Side-chain changes in an antibody Fv modelled against an Immunity protein 35 domain

The starting design is an antibody Fv that sits against a mostly helical face of an Immunity protein 35 domain-containing protein from Actinomycetes. All structures and binding outcomes here are computed predictions, with no measurement behind them.

Target: MTQDELELDMRRLNLPTFAYSLGSDRDEAYCLTHEADGWHVYYSERGNRNSEEVFSTEAAACARLRERVLSDGAVRQWMSGHGNP

Starting design: VH: QVQLLQGGAGLLKPSETLSLTCAVYGGSLNGFLWSWIRQPPGKGLEWIGEINPFGITFYNPSLESRISISVDTSKNQVFLRVRFVTAADTAVYFCSGLSFSGEKNPLVNIWGQGTMVTVSS VL: DIVMTQSPLSLPVTPGEPASISCRSSQSLRESRGKISVVWYLQKPGQAPHLLIYLNSKRASGVPGRFSGSGSGTDFTLKISRVEVEDVGVYYCMQDWQVTLTFGQGTKLEIK

Numbering runs sequentially along each chain rather than by an antibody scheme. Binder residues are marked VH or VL, and unmarked residues belong to the target.

VL meets the acidic Asp4, Glu5 and Glu7 of the target's first helix, along with Arg11. VH Glu50 forms a salt bridge with Arg12, while CDR-H3 lies over Met1, Glu5, Leu8 and Asp9. CDR-H2 extends from Leu13 across Leu70 and Met79 to Asn84. This design is the first lead against which mutants are compared.

1. VL p.Tyr54Asn replaces a framework tyrosine that lies against Glu5 and hydrogen-bonds to it. The predicted outcome for binding is a steep decline. The mutant cannot be placed reliably on the target, perhaps because asparagine has neither the reach nor the ring surface to hold Glu5.

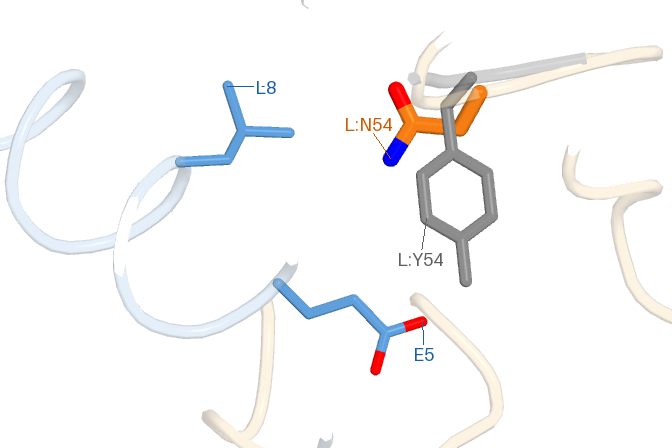
VL p.Tyr54Asn overlaid on the earlier pose near Glu5 and Leu8, with the old side chain gray, the new one orange and target residues blue. Each close-up shows one of several predicted models, with close polar atoms joined by dashes; some don't hold up in repeat predictions, and the text doesn't count them.

2. VL p.Leu55Lys alters a CDR-L2 leucine resting against Asp4, Glu5 and Leu8. The expected effect is much weaker binding. No dependable pose emerges. Despite the neighbouring acids, this position probably needs a compact nonpolar group beside Leu8.

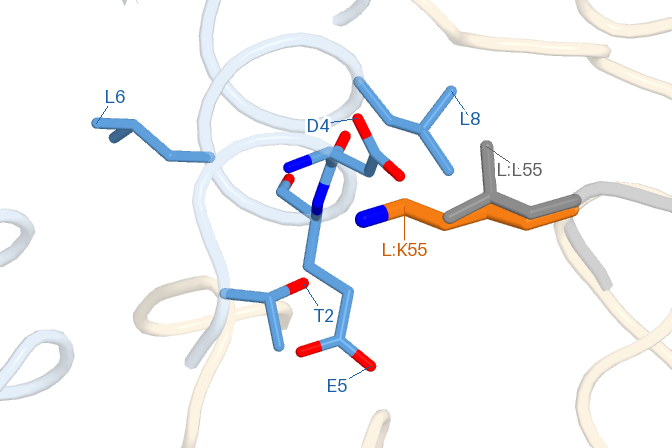
VL p.Leu55Lys overlaid on the earlier pose near Asp4, Glu5 and Leu8.

3. VH p.Phe54Glu / VL p.Leu55Phe changes the ring covering Leu70, Arg76 and Met79, together with the leucine beside Leu8. The prediction reads as a large loss in affinity. The binding mode becomes uncertain. A charge on a largely hydrophobic patch or crowding at Leu8 could each be responsible.

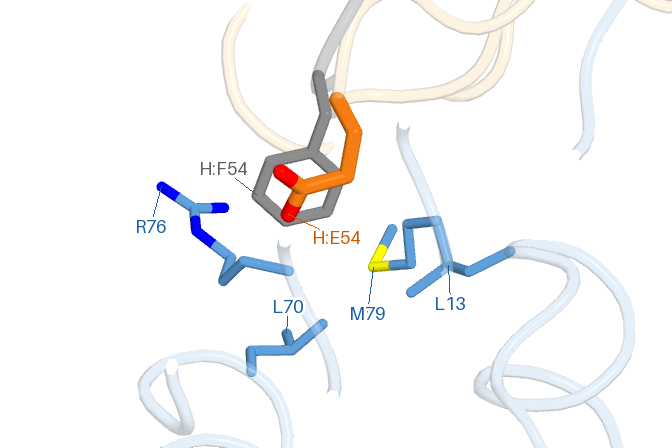
VH p.Phe54Glu overlaid on the earlier pose near Leu70, Arg76 and Met79.

4. VL p.Arg33Glu / VL p.Asp96Asn alters an arginine salt-bridged to Asp4 and Glu7 and an aspartate whose backbone bonds to Arg11. Predicted affinity falls sharply, leaving no trustworthy pose. Charge reversal beside two acids is the likelier cause, although the changes are not separated.

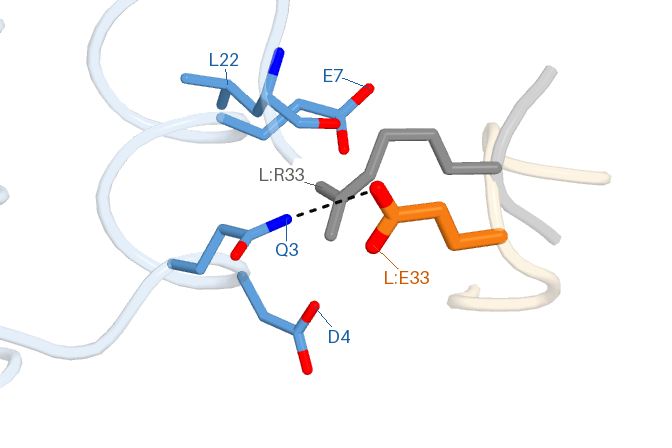
VL p.Arg33Glu with Asp4, Glu7 and Leu22.

5. VH p.Phe100Trp / VH p.Pro106Lys changes two CDR-H3 residues, the first touching Glu5, Leu8 and Asp9, the second Met1 and Glu5. The predicted outcome is a decline in binding. The pose is unresolved; the larger ring may fit poorly, or the loop may need proline's rigidity.

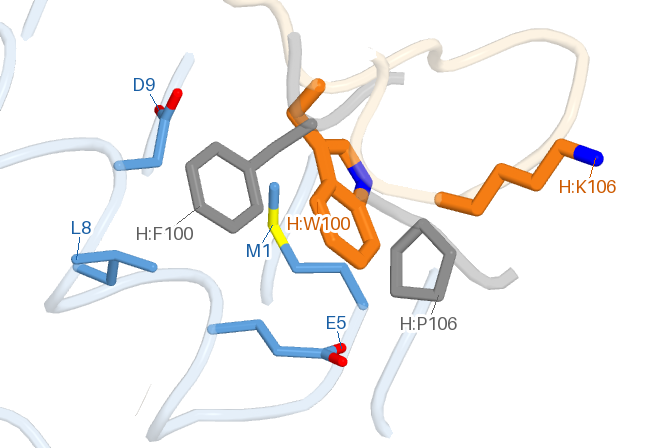
VH p.Phe100Trp / VH p.Pro106Lys with Met1, Glu5, Leu8 and Asp9.

6. VL p.Trp97Tyr replaces a CDR-L3 residue that bonds to Arg11 through its backbone. Binding is expected to strengthen, and this mutant becomes the current lead. The backbone bond persists, VL Lys35 gains contact with Leu8, and VL Glu31 no longer lies against Arg11, though their salt bridge remains. These shifts do not clearly explain the gain.

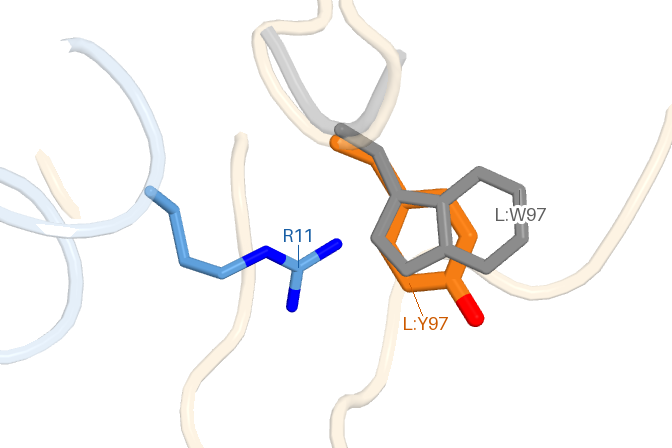
VL p.Trp97Tyr with Arg11.

7. VH p.Tyr59Ser / VH p.Leu98Met changes a tyrosine that contacts Asn84 and bonds to it through the backbone, plus a leucine that only grazes Arg12. The prediction points to a loss in affinity. VH Ser59 hydrogen-bonds to Asn84 and VH Met98 reaches Arg12, but these may not repay the lost tyrosine contact and the departure of VL Lys35 from Leu8.

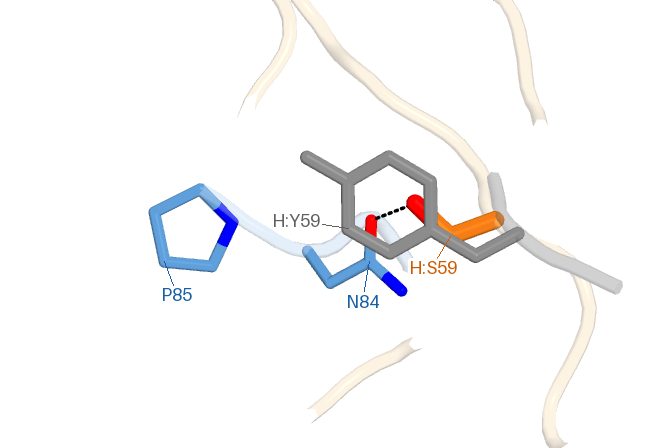
VH p.Tyr59Ser with Asn84 and Pro85.

8. VH p.Leu33Glu / VL p.Leu55His replaces the leucines lying against Arg12 and against Asp4, Glu5 and Leu8, respectively. Predicted affinity drops steeply, and no settled pose is found. The glutamate could pair with Arg12 but may be repelled by Asp9. This is also another setback involving VL Leu55.

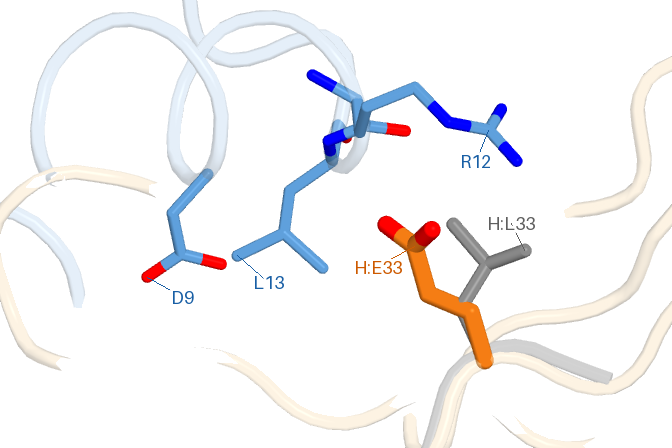
VH p.Leu33Glu overlaid on the earlier pose near Asp9, Arg12 and Leu13.

9. VH p.Ser35His / VL p.Tyr97Phe enlarges a serine at the fringe of Arg12 and removes the hydroxyl from the tyrosine beside Arg11. The predicted outcome for binding is a marked decline. Both positions keep their contacts, and although VL Lys35 leaves Leu8, other contacts form at Arg11 and Leu13. The contacts thus leave the loss unexplained.

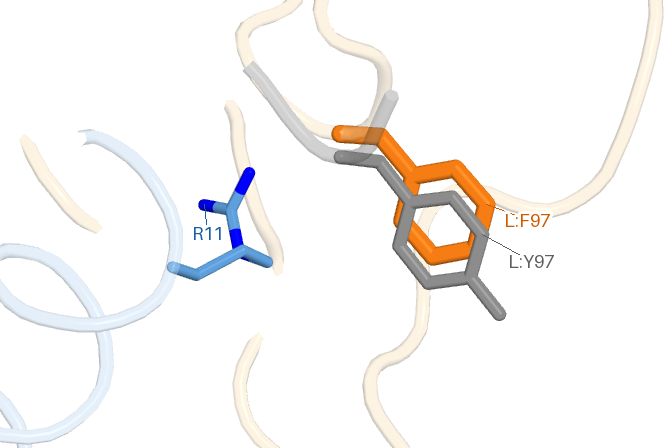
VL p.Tyr97Phe with Arg11.

10. VH p.Phe58Arg replaces a ring lying against Asn14 and Gly83. The expected effect is weaker binding. The arginine hydrogen-bonds to Asn14 and VL Asp96 gains a salt bridge with Arg12, but VH Thr57 and VH Tyr59 lose their backbone bonds with Asn84, and VL Lys35 approaches the like-charged Arg11. The ring may help seat this edge of CDR-H2.

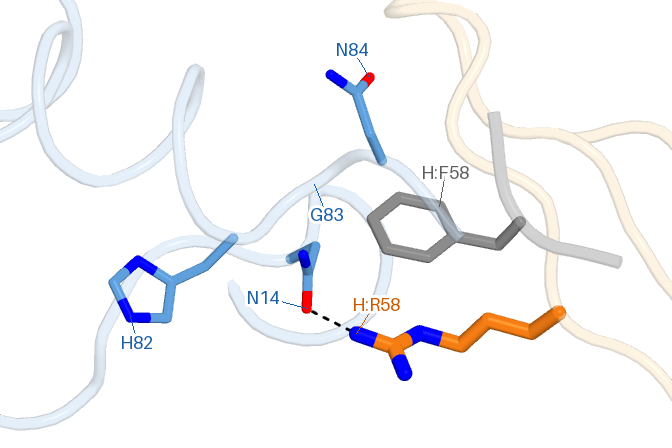
VH p.Phe58Arg with Asn14, Gly83 and Asn84.

11. VH p.Glu50Asp / VH p.Phe58Met shortens the acid paired with Arg12 and replaces the same ring over Asn14 and Gly83. The prediction reads as a loss in affinity. The aspartate seems too short for the salt bridge, the methionine finds no stable partner, and the backbone bonds with Asn84 vanish again. Either change could contribute.

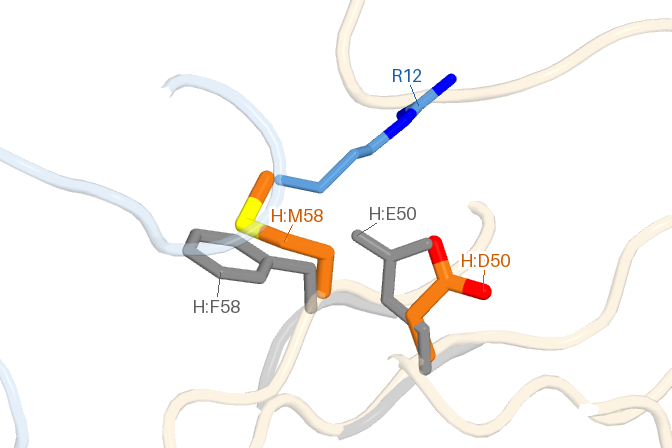
VH p.Glu50Asp / VH p.Phe58Met with Arg12, the earlier binder overlaid on the new pose.

12. VH p.Leu33Tyr changes the CDR-H1 leucine that touches Arg12. Predicted affinity goes down. Yet the tyrosine hydrogen-bonds to the side chain and backbone of Asp9 and contacts Arg12 and Leu13, while VH Asn52 and VH Phe54 also reach Leu13. The cost may lie elsewhere: VH Phe100 leaves Glu5, and VL Lys35 leaves Leu8.

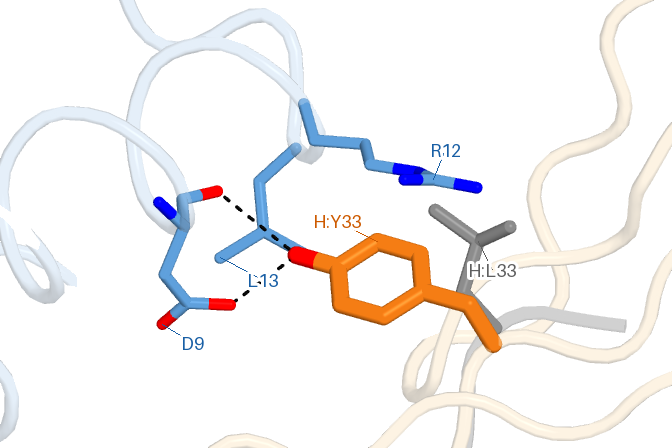
VH p.Leu33Tyr with Asp9, Arg12 and Leu13.

13. VH p.Phe54Leu / VL p.Arg33Leu changes the ring over Leu70, Arg76 and Met79 and the arginine that now engages Leu22 as well as Asp4 and Glu7. The predicted outcome is a severe decline in binding, with no credible pose. Losing the arginine's salt bridges is a plausible cause, though it is not isolated.

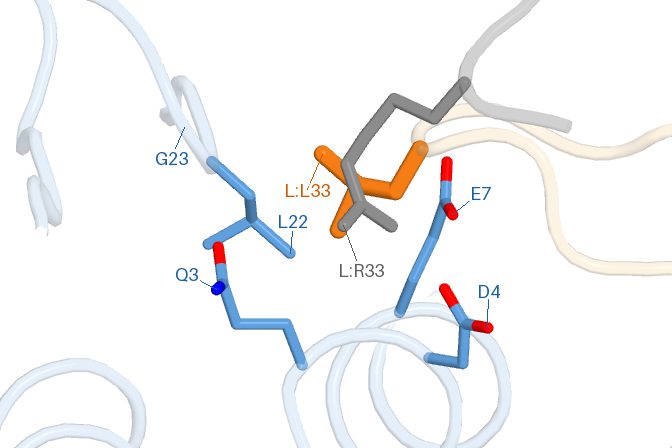
VL p.Arg33Leu overlaid on the earlier pose near Asp4, Glu7 and Leu22.

14. VH p.Ser35Val / VH p.Phe100Leu alters the serine near Arg12 and the ring spanning Met1, Glu5, Leu8 and Asp9. Binding is expected to become far weaker. The mutant's placement is uncertain. Leucine may cover too little of the helix, or valine may fit poorly in the serine's space.

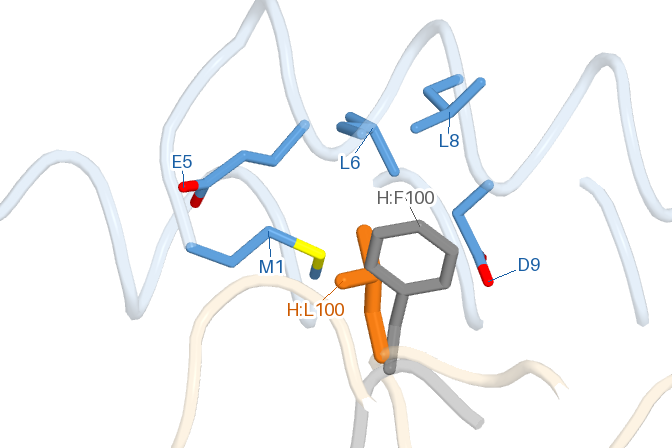
VH p.Phe100Leu with Met1, Glu5, Leu8 and Asp9.

15. VH p.Phe54Gly / VH p.Thr57Lys changes the ring over Leu70, Arg76 and Met79 and a threonine bonded to the Asn84 backbone. The prediction points to a large loss in affinity. No reliable complex is modelled. Glycine presumably leaves the hydrophobic patch bare, while the lysine's share is unknown.

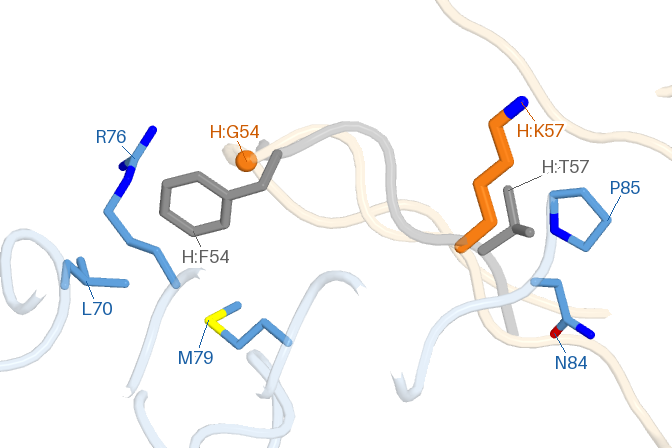
VH p.Phe54Gly / VH p.Thr57Lys with Leu70, Met79 and Asn84.

16. VH p.Leu33Tyr / VL p.Glu31Thr changes the leucine against Arg12 and a glutamate that pairs with Arg11 but lies close to the like-charged Glu7. Predicted affinity goes up, and both changes enter the current lead. The tyrosine again binds Asp9, Arg12 and Leu13. VL Thr31 hydrogen-bonds to Glu7 and touches Arg11, although CDR-H3 loses contacts with Glu5. Since the tyrosine alone fared worse, the threonine makes the difference here, probably by replacing repulsion with a hydrogen bond. It is not tested without the tyrosine.

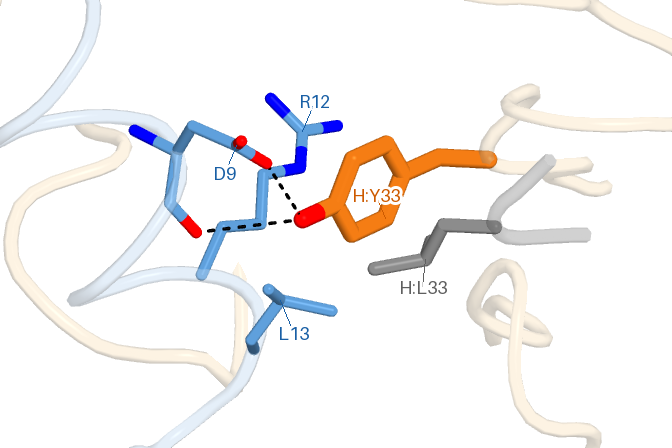
VH p.Leu33Tyr with Asp9, Arg12 and Leu13.

17. VH p.Phe54Leu / VH p.Ser101Gly changes the ring now touching Leu13, Leu70 and Met79, and a serine that brushes Met1 and Glu5. The predicted outcome for binding is an improvement, and both changes are kept. VH Leu54 retains Leu13 and Leu70, VH Gly101 only skims Met1, and contacts with Met79, Asn84 and Arg12 are shed. The contacts do not explain the gain, though glycine may ease the shape of CDR-H3. Leucine's tolerance here also suggests that the arginine change drove the loss in mutant 13.

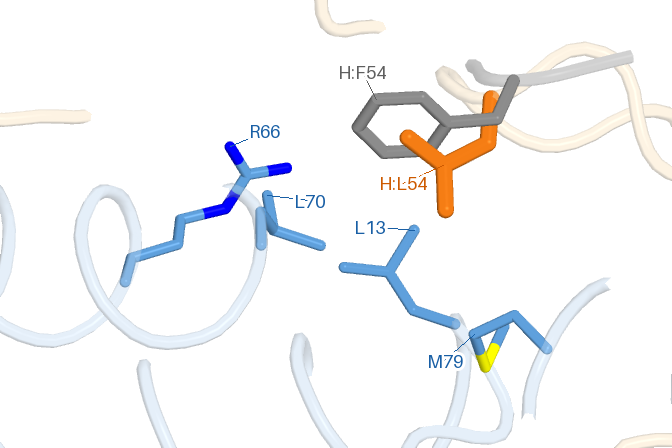
VH p.Phe54Leu with Leu13, Leu70 and Met79.

The best design overall is mutant 17, carrying VH p.Leu33Tyr / VH p.Phe54Leu / VH p.Ser101Gly / VL p.Glu31Thr / VL p.Trp97Tyr. It is predicted to bind far better than the start, and its interface is modelled with confidence.

Final design: VH: QVQLLQGGAGLLKPSETLSLTCAVYGGSLNGFYWSWIRQPPGKGLEWIGEINPLGITFYNPSLESRISISVDTSKNQVFLRVRFVTAADTAVYFCSGLSFGGEKNPLVNIWGQGTMVTVSS VL: DIVMTQSPLSLPVTPGEPASISCRSSQSLRTSRGKISVVWYLQKPGQAPHLLIYLNSKRASGVPGRFSGSGSGTDFTLKISRVEVEDVGVYYCMQDYQVTLTFGQGTKLEIK

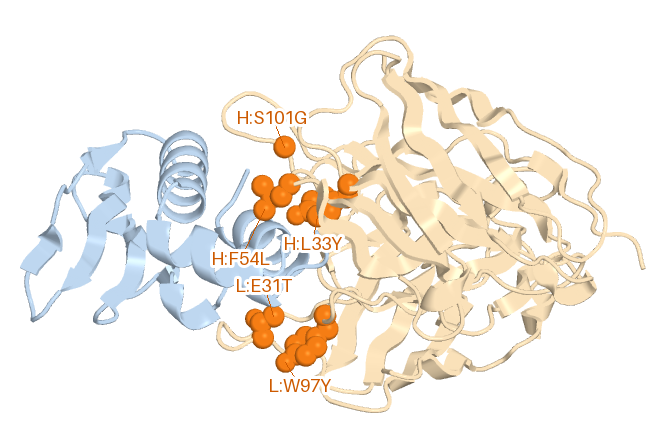
The final complex, with the target pale blue, the binder pale orange and changed side chains as orange spheres.

The predictions favor a binder centred on the target's first helix, from Asp4 to Leu13. Its acids suit a positive charge at VL Arg33, a neutral hydrogen-bonding group at VL Thr31 and the long aromatic donor VL Tyr54. Leu8 is best covered by VL Leu55 and VH Phe100. Arg11 takes a backbone bond from VL Tyr97, and Arg12 suits the full-length acid VH Glu50. VH Tyr33 links Asp9 to Leu13, but is favored only alongside VL Thr31. Leu13 and Leu70 suit a hydrophobic residue such as VH Leu54, and Asn14 the ring of VH Phe58.

The predictions disfavor acids facing Asp4 and Glu7, charged or missing side chains over the hydrophobic patches, and larger residues at VH Ser35, although much of this evidence comes from paired changes. Added hydrogen bonds alone do not ensure a predicted gain.